Biochemist: What is the target, and where does the nanobody sit on it?

Structural biologist: It is adenosylcobinamide amidohydrolase from Rhodobacterales. The site is mostly helical and rich in acidic side chains.

Biochemist: The target sequence is: MLTLSPPWLTFDLGQPMQILSFAPHNGGLVEARRILWREVRNADLSEDLDAIAWLEAQLEDREATDAVCFLTSRRLDAHRSATATEDGVTATAVVTAGLSNAERIGTRLPQTWMQPAKDWGTINIALRLSCPLGQTALIEALSLVAEARTAAVLEARTDLPTGRATGTGTDCIAVAVPKGCAAFAGKHTAAGHALGRAAYEATLAAVKDWQRDAEGW

The starting nanobody is: QVQLVESGGGSVQAGGSLRLSCAASGSIFILHMMGWYRQAPGKQRELVAAIFNDGRKAYADFVKGRFTISRDNAKNTVYLQMNSLKPEDTAVYYCKAVRKVEGPETIRYRYWGQGTQVTVSS

A model of the two together, with the target as the first chain:
């Protein structure tokens, strides 16, 4: 269940799940029931460890330190979601996307091209999968979410002097599954297909929504 | 059991300074986080500043460099130096501490002080 109460977006997974992520709070492999987004103004974020300490203090104030939590400067009502089902396996993706710091992987933008730090964009993806996975399959699932995200960003056609953007410098992914033993989650499995489709569709919608907002700036 | 004892509150004129202290007694462990919260009449309690056992600090936006949090891990004591005080800073200030216990599940114990009044007159 997804609940928006700015400056927070809460994705309640329905049960405690194994969550693999590189989120700034409770990153790595943890068990948790919720994935949260905290909206921040770019001026509130330093580029050092203070942002992570700041986030933990905010989560302590909310009594939500047990959750996995993302940071974003994107307005949270611009979240987009998609659900896909394959052979009884259901995946739900929830995405916030901002591309003001977009880049093509393997290249470096000149500093004079960088936009002012008015809206530091990132792509944060939470993916819930209904089938239990073992740890190796969960790692594979996270890799597929990154592939699906990249495919969606490429399809959205954000062009930079260095080529077409593939993502942002601060992208983040959290994948949540019931605990289990399944060995594989590749593209040809029901799990891999469902999660790939959900992540692709939600990311594409979120990126295109950001592009529409950016045209009006 | 951990008890938090605040001191240093009081009344000052705008532009003045106060230094709050909070000592945690009854713990042989360094507390994971110590911090200050405040509550003005009719408002919700809000974070002012927090400091972690590794020295990382967090401040609320309204602090704007006016307050400095520090801690003495050996004494389990946290301090809040409040400079350039404004009438808007008038509130009861509460000390909070968090003990984090690692195990098969991480457990967090939370402790609150009784509060100390800070009053800033114009």
């Amino acid at each position: 269940m997804l609940t928006l109460s700015p400056p927070w977006l809460t994705f309640d997974l329905g049960q405690p799940m194994q969550i693999l992520s590189f989120a700034p709070h409770n990153g790595g492999l943890v068990e948790a029931r919720r994935i949260l987004w905290r909206e921040v103004r770019n001026a509130d974020l330093s580029e050092d460890l203070d942002a992570i300490a700041w986030l933990e203090a905010q989560l302590e104030d909310r009594e939500a330190t047990d959750a996995v939590c993302f940071l974003t400067s994107r307005r949270l009502d611009a979240h987009r979601s998609a659900t896909a089902t394959e052979d009884g396996v259901t995946a739900t993706a929830v995405v916030t996307a901002g591309l003001s710091n977009a880049e093509r992987i393997g290249t470096r933008l000149p500093q004079t091209w960088m936009q002012p730090a008015k809206d530091w964009g990132t792509i944060n993806i939470a993916l819930r999968l209904s089938c239990p996975l073992g740890q190796t399959a969960l790692i594979e699932a996270l890799s597929l979410v990154a592939e699906a995200r990249t495919a969606a960003v490429l399809e959205a056609r954000t062009d930079l002097p260095t080529g077409r953007a593939t993502g942002t410098g601060t992208d983040c992914i959290a994948v949540a599954v019931p605990k289990g033993c399944a060995a594989f989650a590749g593209k040809h499995t029901a799990a891999g297909h469902a999660l790939g489709r959900a992540a692709y569709e939600a990311t594409l919608a979120a990126v295109k929504d950001w592009q529409r907002d950016a045209e009006g700036w | 059991q951990v008890q938090l004892v605040e001191s240093g509150g009081g009344s000052v004129q705008a532009g003045g300074s106060l230094r709050l202290s909070c000592a945690a007694s009854g713990s042989i462990f360094i507390l994971h986080m110590m911090g200050w919260y405040r509550q003005a009449p009719g408002k919700q309690r809000e974070l002012v500043a927090a400091i972690f056992n590794d020295g990382r600090k967090a401040y609320a936006d309204f602090v704007k460099g006016r307050f400095t949090i520090s801690r003495d891990n050996a004494k389990n004591t946290v301090y809040l130096q409040m400079n350039s005080l404004k009438p808007e800073d008038t509130a009861v200030y509460y000390c909070k501490a968090v003990r984090k216990v690692e195990g098969p599940e991480t457990i967090r114990y939370r402790y609150w002080g009784q509060g100390t009044q800070v009053t800033v007159s114009s």

Numbering runs sequentially along each chain, without an antibody scheme. How should I read the comparisons?

Structural biologist: Every structure, and every gain, loss or lack of change, is a computational estimate rather than a measurement. Each variant is built from the best design so far and compared with it.

Biochemist: What does Phe52→Lys/Arg108→His do to the nanobody?

Structural biologist: It ranks worse. Phe52, in CDR2, lies against the target's Ala53 and Glu56, while Arg108, in CDR3, forms a salt bridge with that glutamate and a hydrogen bond to target Thr65. The variant cannot be placed reliably, so its contacts are unknown.

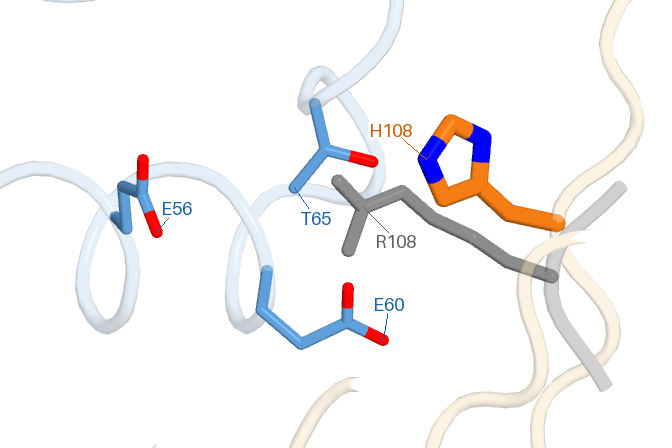
Arg108→His near target Glu56, Glu60 and Thr65, with the old side chain gray, the new one orange and target residues blue. Only one of the repeated predictions is pictured each time, with dashes for its possible hydrogen bonds; only those that persist from model to model count as bonds in the text.

Biochemist: And Arg108→Gln/Arg110→His?

Structural biologist: This also ranks worse, with no dependable binding position. Arg110, in CDR3, ordinarily pairs with target Glu60 and hydrogen-bonds to target Thr65. Removing two positive charges probably suits this acidic patch poorly.

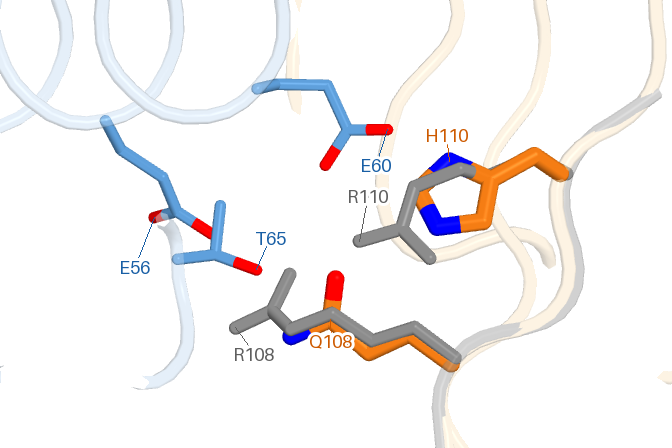
Arg108→Gln/Arg110→His laid onto the earlier pose, with target Glu56, Glu60 and Thr65.

Biochemist: What about Phe29→Ser/Ile30→Gly/Arg108→Asn?

Structural biologist: It ranks far better and becomes the best design so far. Neither CDR1 position, 29 or 30, steadily touches the target before or after. Asn108 keeps the hydrogen bond to target Thr65 but loses the salt bridge. Phe52 gains contact with target Ala57, and Arg110 trades its bond to Thr65 for contact with target Glu63. These shifts don't explain so large a gain.

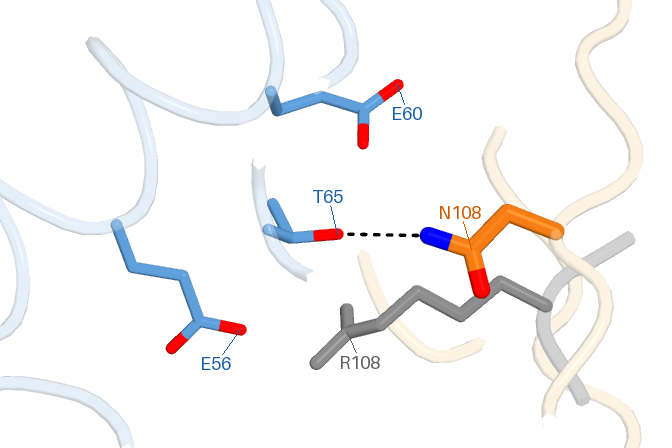
Arg108→Asn beside target Glu56, Glu60 and Thr65.

Biochemist: From there, how does Tyr59→Asp/Lys96→His/Val98→Gln fare?

Structural biologist: It ranks far worse, and its placement is uncertain. In CDR3, Lys96 and Val98 both rest against target Glu60, the lysine forming a salt bridge, while CDR2's Tyr59 grazes target Leu49 and Trp54. Losing a positive charge and adding a negative one plausibly clashes with the site's acidity.

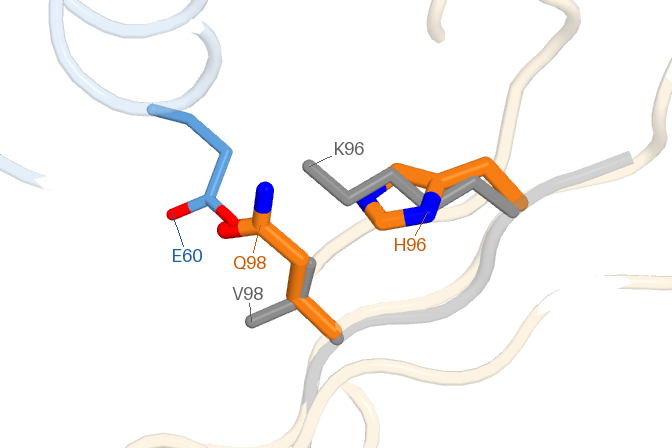
Lys96→His/Val98→Gln laid onto the earlier pose, with target Glu60.

Biochemist: And Phe52→Leu/Tyr59→Phe?

Structural biologist: That pair ranks far worse, yielding no trustworthy complex. Leucine may fail to cover target Ala53, Glu56 and Ala57 as the flat Phe52 ring does, although Tyr59 loses its hydroxyl at the same time.

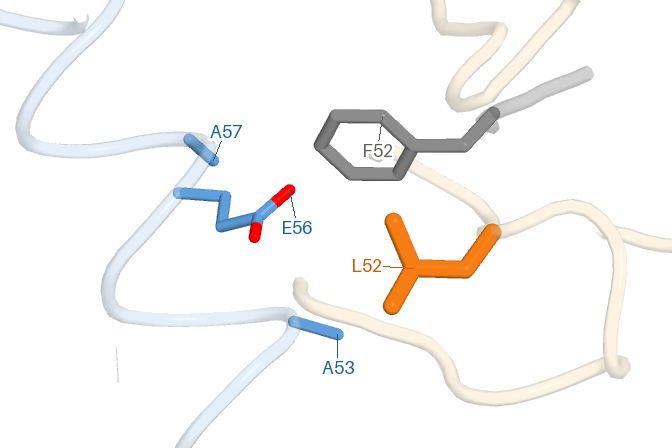
Phe52→Leu beside target Ala53, Glu56 and Ala57.

Biochemist: What happens with Ala50→Tyr/Tyr59→Trp?

Structural biologist: The variant ranks better, and both CDR2 mutations carry forward. Where Ala50 hardly reaches target Ala57, Tyr50 lies against it and Glu60. Trp59 makes fuller contact with target Leu49, and framework Tyr37 gains a hydrogen bond to target Asp61. The larger rings seem to fill spare room, outweighing a new approach between binder Glu105 and the like-charged target Glu31.

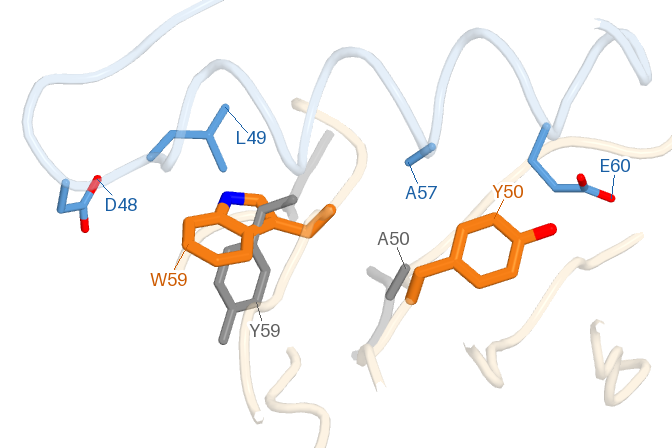
Ala50→Tyr/Tyr59→Trp beside target Asp48, Leu49, Ala57 and Glu60.

Biochemist: How about Phe52→Leu/Arg56→Tyr?

Structural biologist: It ranks far worse and has no clear position on the target. Arg56, in CDR2, touches target Ala53 and forms a salt bridge with target Glu56, which tyrosine cannot do. The Phe52 ring covers those same residues, so either loss could matter.

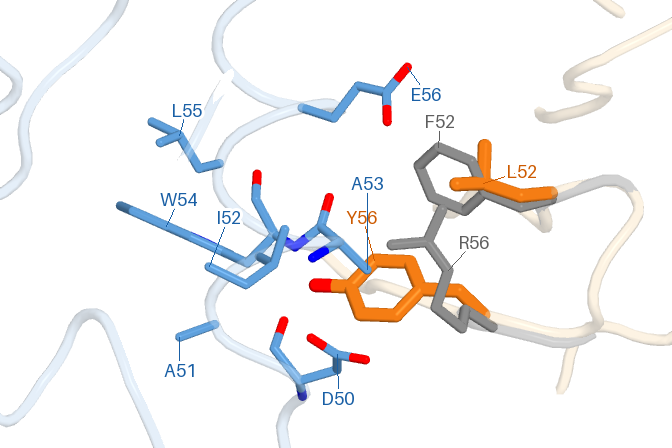
Phe52→Leu/Arg56→Tyr laid onto the earlier pose, with target Asp50 through Glu56.

Biochemist: And His32→Asn/Arg56→Phe?

Structural biologist: Again the design ranks far worse. His32, in CDR1, hydrogen-bonds to target Glu56, so two partners of that glutamate change together. That may be the cost, but the new geometry is too uncertain to tell.

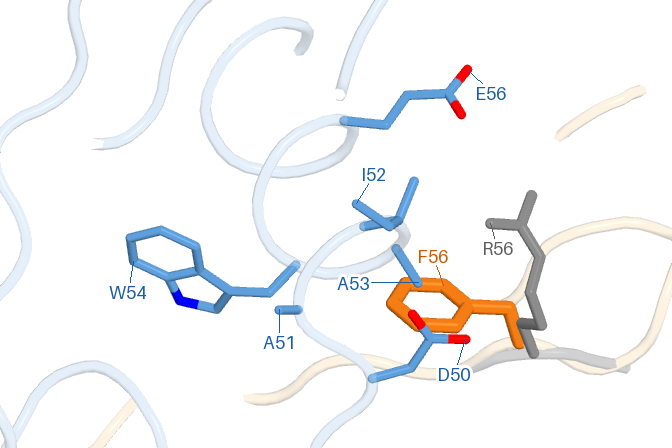
Arg56→Phe laid onto the earlier pose, with target Asp50 through Trp54, and Glu56.

Biochemist: What does Tyr50→Ala/Trp59→Tyr/Ile107→Leu give?

Structural biologist: A variant that ranks worse. The reversions give up close contacts with target Ala57, Glu60 and Leu49, along with Tyr37's hydrogen bond. Gains elsewhere, including Ala58 against target Trp54, apparently don't compensate. CDR3 position 107 has no lasting contact with either side chain.

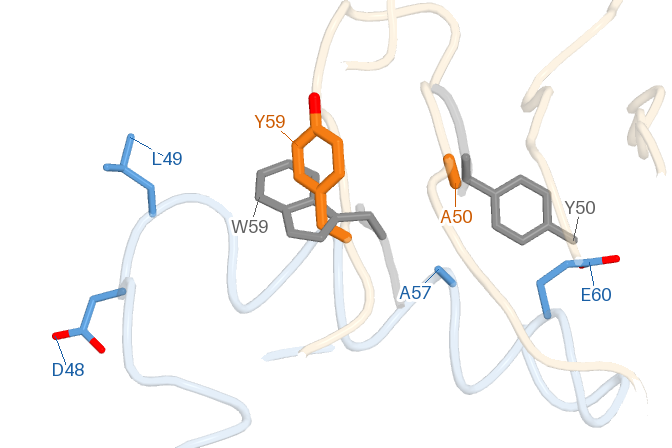
Tyr50→Ala/Trp59→Tyr beside target Asp48, Leu49, Ala57 and Glu60.

Biochemist: And Phe52→Asn/Lys96→Tyr?

Structural biologist: This ranks far worse, without a reliable arrangement. It removes both the ring over target Ala53 and Glu56 and a charge paired with target Glu60, so their effects can't be separated.

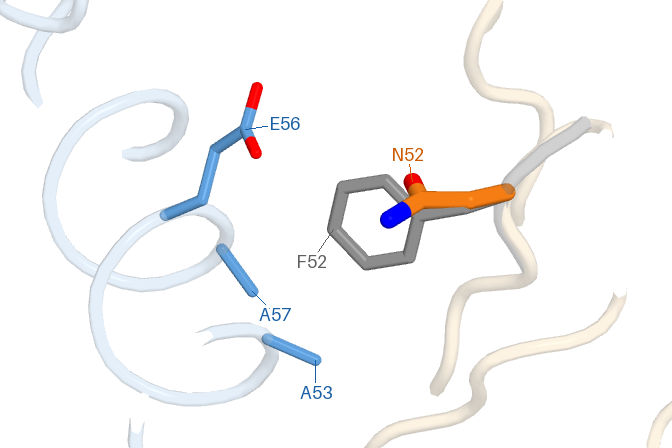
Phe52→Asn laid onto the earlier pose, with target Ala53, Glu56 and Ala57.

Biochemist: How does Arg56→Asn/Ala58→Met compare?

Structural biologist: It ranks far worse. Asn56 hydrogen-bonds to target Asp50, and Met58, in CDR2, settles against target Trp54 and Ala57, which alanine only brushes. However, Arg56's contact with target Ala53 and salt bridge to Glu56 disappear. Positive charge here may be worth more than the added contacts.

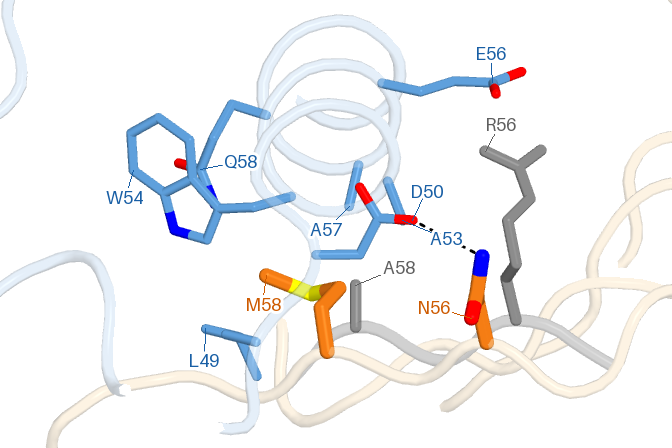
Arg56→Asn/Ala58→Met among target residues including Asp50, Ala53, Trp54, Glu56 and Ala57.

Biochemist: What about Tyr50→Lys/Lys57→Ser/Arg110→Lys?

Structural biologist: Together they rank far worse, leaving the complex unresolved. The Tyr50 ring goes, as does Lys57, a CDR2 residue skimming target Leu49 and Ala53. Lys110 keeps the charge but may not reproduce arginine's fit against target Glu60 and Glu63.

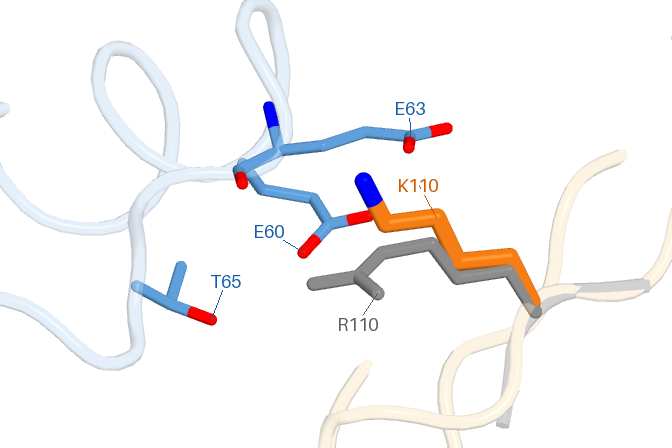
Arg110→Lys laid onto the earlier pose, with target Glu60, Glu63 and Thr65.

Biochemist: And Arg56→Thr/Val98→Ser/Arg110→Phe?

Structural biologist: That ranks far worse too, with no credible placement. Neither arginine's replacement can form a salt bridge to target Glu56 or Glu60, and serine offers less nonpolar surface than Val98. Poorer charge matching is a likely cause.

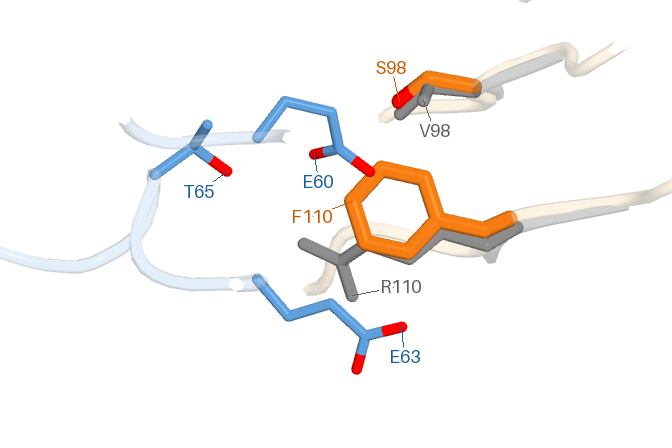
Val98→Ser/Arg110→Phe laid onto the earlier pose, with target Glu60, Glu63 and Thr65.

Biochemist: What comes of Arg56→Ala/Asn108→His/Arg110→Leu?

Structural biologist: It ranks far worse, and its contacts can't be assigned. Asn108 only just reaches target Thr65 beforehand, so suspicion falls mainly on losing the same two salt-bridging arginines.

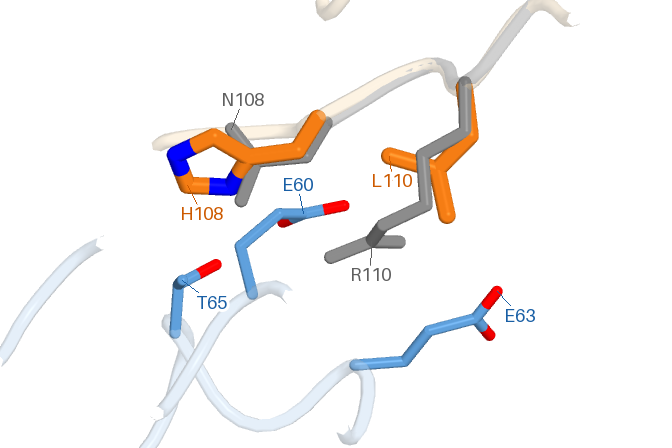
Asn108→His/Arg110→Leu laid onto the earlier pose, with target Glu60, Glu63 and Thr65.

Biochemist: And Ala58→Tyr/Lys96→Asn?

Structural biologist: This one ranks far worse and lacks a well-defined orientation. Ala58 sits close to target Leu49, Ala53, Trp54 and Ala57, where tyrosine may be too bulky, and asparagine cannot replace Lys96's charge beside target Glu60.

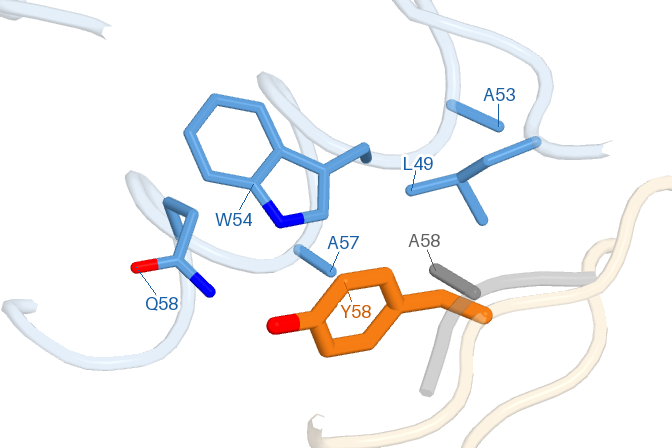
Ala58→Tyr laid onto the earlier pose, with target Leu49, Ala53, Trp54, Ala57 and Gln58.

Biochemist: How does Tyr50→Phe/Lys96→His do?

Structural biologist: It ranks worse. Phe50 preserves the ring's contacts with target Ala57 and Glu60. His96 still touches that glutamate, but a hydrogen bond replaces the salt bridge. Histidine is mostly neutral, which suggests charge matters, though the missing tyrosine hydroxyl could contribute.

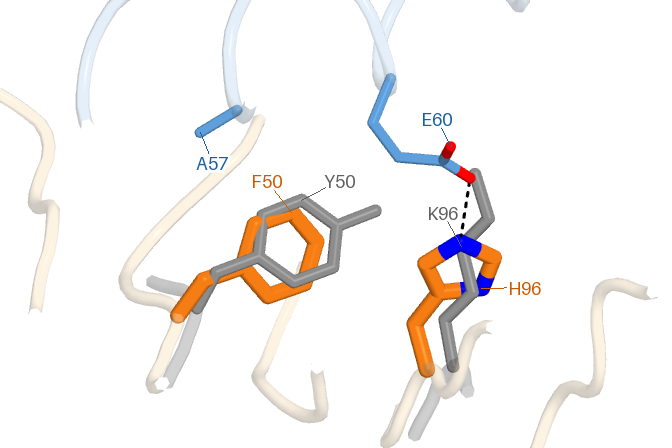
Tyr50→Phe/Lys96→His beside target Ala57 and Glu60.

Biochemist: And Trp59→Tyr/Asn108→Arg?

Structural biologist: This ranks better and is now the best design so far. Where asparagine only grazes target Thr65, Arg108 hydrogen-bonds to it and forms salt bridges with target Glu56 and Glu60. That probably outweighs the costs: Tyr59 gives up target Leu49, Arg56 loses its bridge to Glu56 while settling against target Asp50, Arg110 fits less closely, and binder Asp61 nears target Asp44.

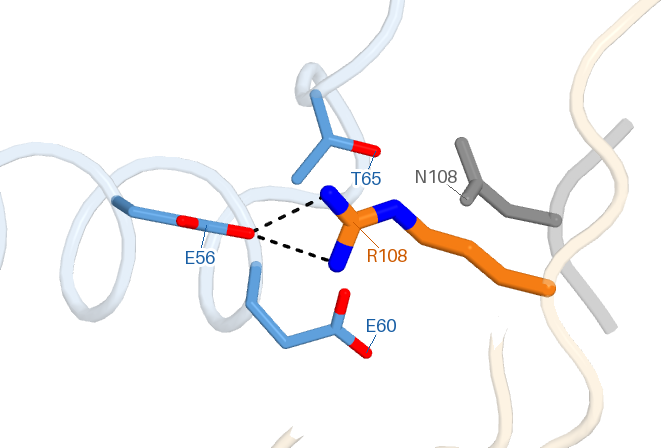
Asn108→Arg beside target Glu56, Glu60 and Thr65.

Biochemist: What about Phe52→Tyr/Tyr59→Ala?

Structural biologist: It ranks far worse, with no convincing binding position. The added hydroxyl may not fit where Phe52 meets target Ala53 and Glu56. Alternatively, Tyr59, though only brushing target Trp54, may support the shape of CDR2.

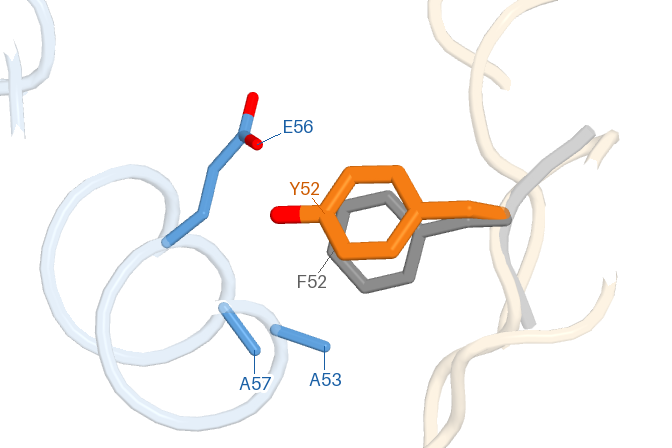
Phe52→Tyr laid onto the earlier pose, with target Ala53, Glu56 and Ala57.

Biochemist: Which design is best overall?

Structural biologist: It has this sequence: QVQLVESGGGSVQAGGSLRLSCAASGSISGLHMMGWYRQAPGKQRELVAYIFNDGRKAYADFVKGRFTISRDNAKNTVYLQMNSLKPEDTAVYYCKAVRKVEGPETIRYRYWGQGTQVTVSS

It carries Phe29→Ser/Ile30→Gly/Ala50→Tyr, ranks far better than the start and has a confidently predicted interface. Positions 59 and 108 are back to their original residues. Of the three mutations, only Tyr50 steadily contacts the target.

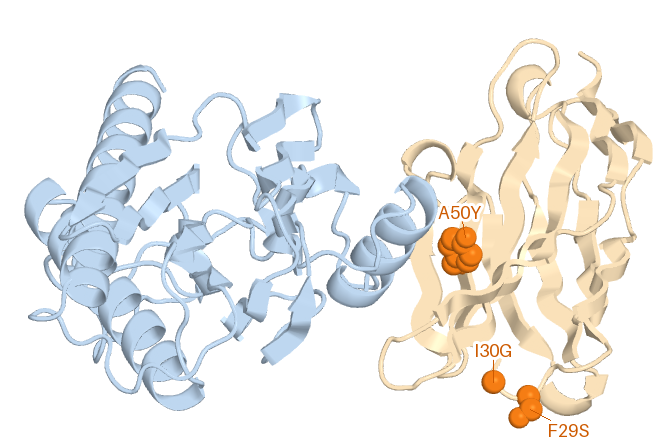
The whole final complex, with the target pale blue, the binder pale orange and side chains that differ from the start as orange spheres.

Biochemist: So what does this target want from a binder?

Structural biologist: The predictions favor positive charges around its acidic helix and aromatic rings over that helix's alanines. The binder's Lys96, Arg108 and Arg110 pair with target Glu60, Arg108 also reaches target Glu56 and Thr65, and Arg56 pairs with target Asp50. Asparagine is tolerated at 108, at least alongside the small Ser29 and Gly30, whose own role is unexplained.

The binder's Tyr50 and Phe52 cover target Ala57 and Ala53, respectively. His32 and Tyr37 supply hydrogen bonds to target Glu56 and Asp61, while the binder's Met33, Leu47 and Val98 add nonpolar contact.

The predictions disfavor removing the charge at binder positions 56, 96 or 110, replacing Phe52 even conservatively, or enlarging Ala58. Those mutations always come with others, so each warning reflects a recurring pattern rather than an isolated effect.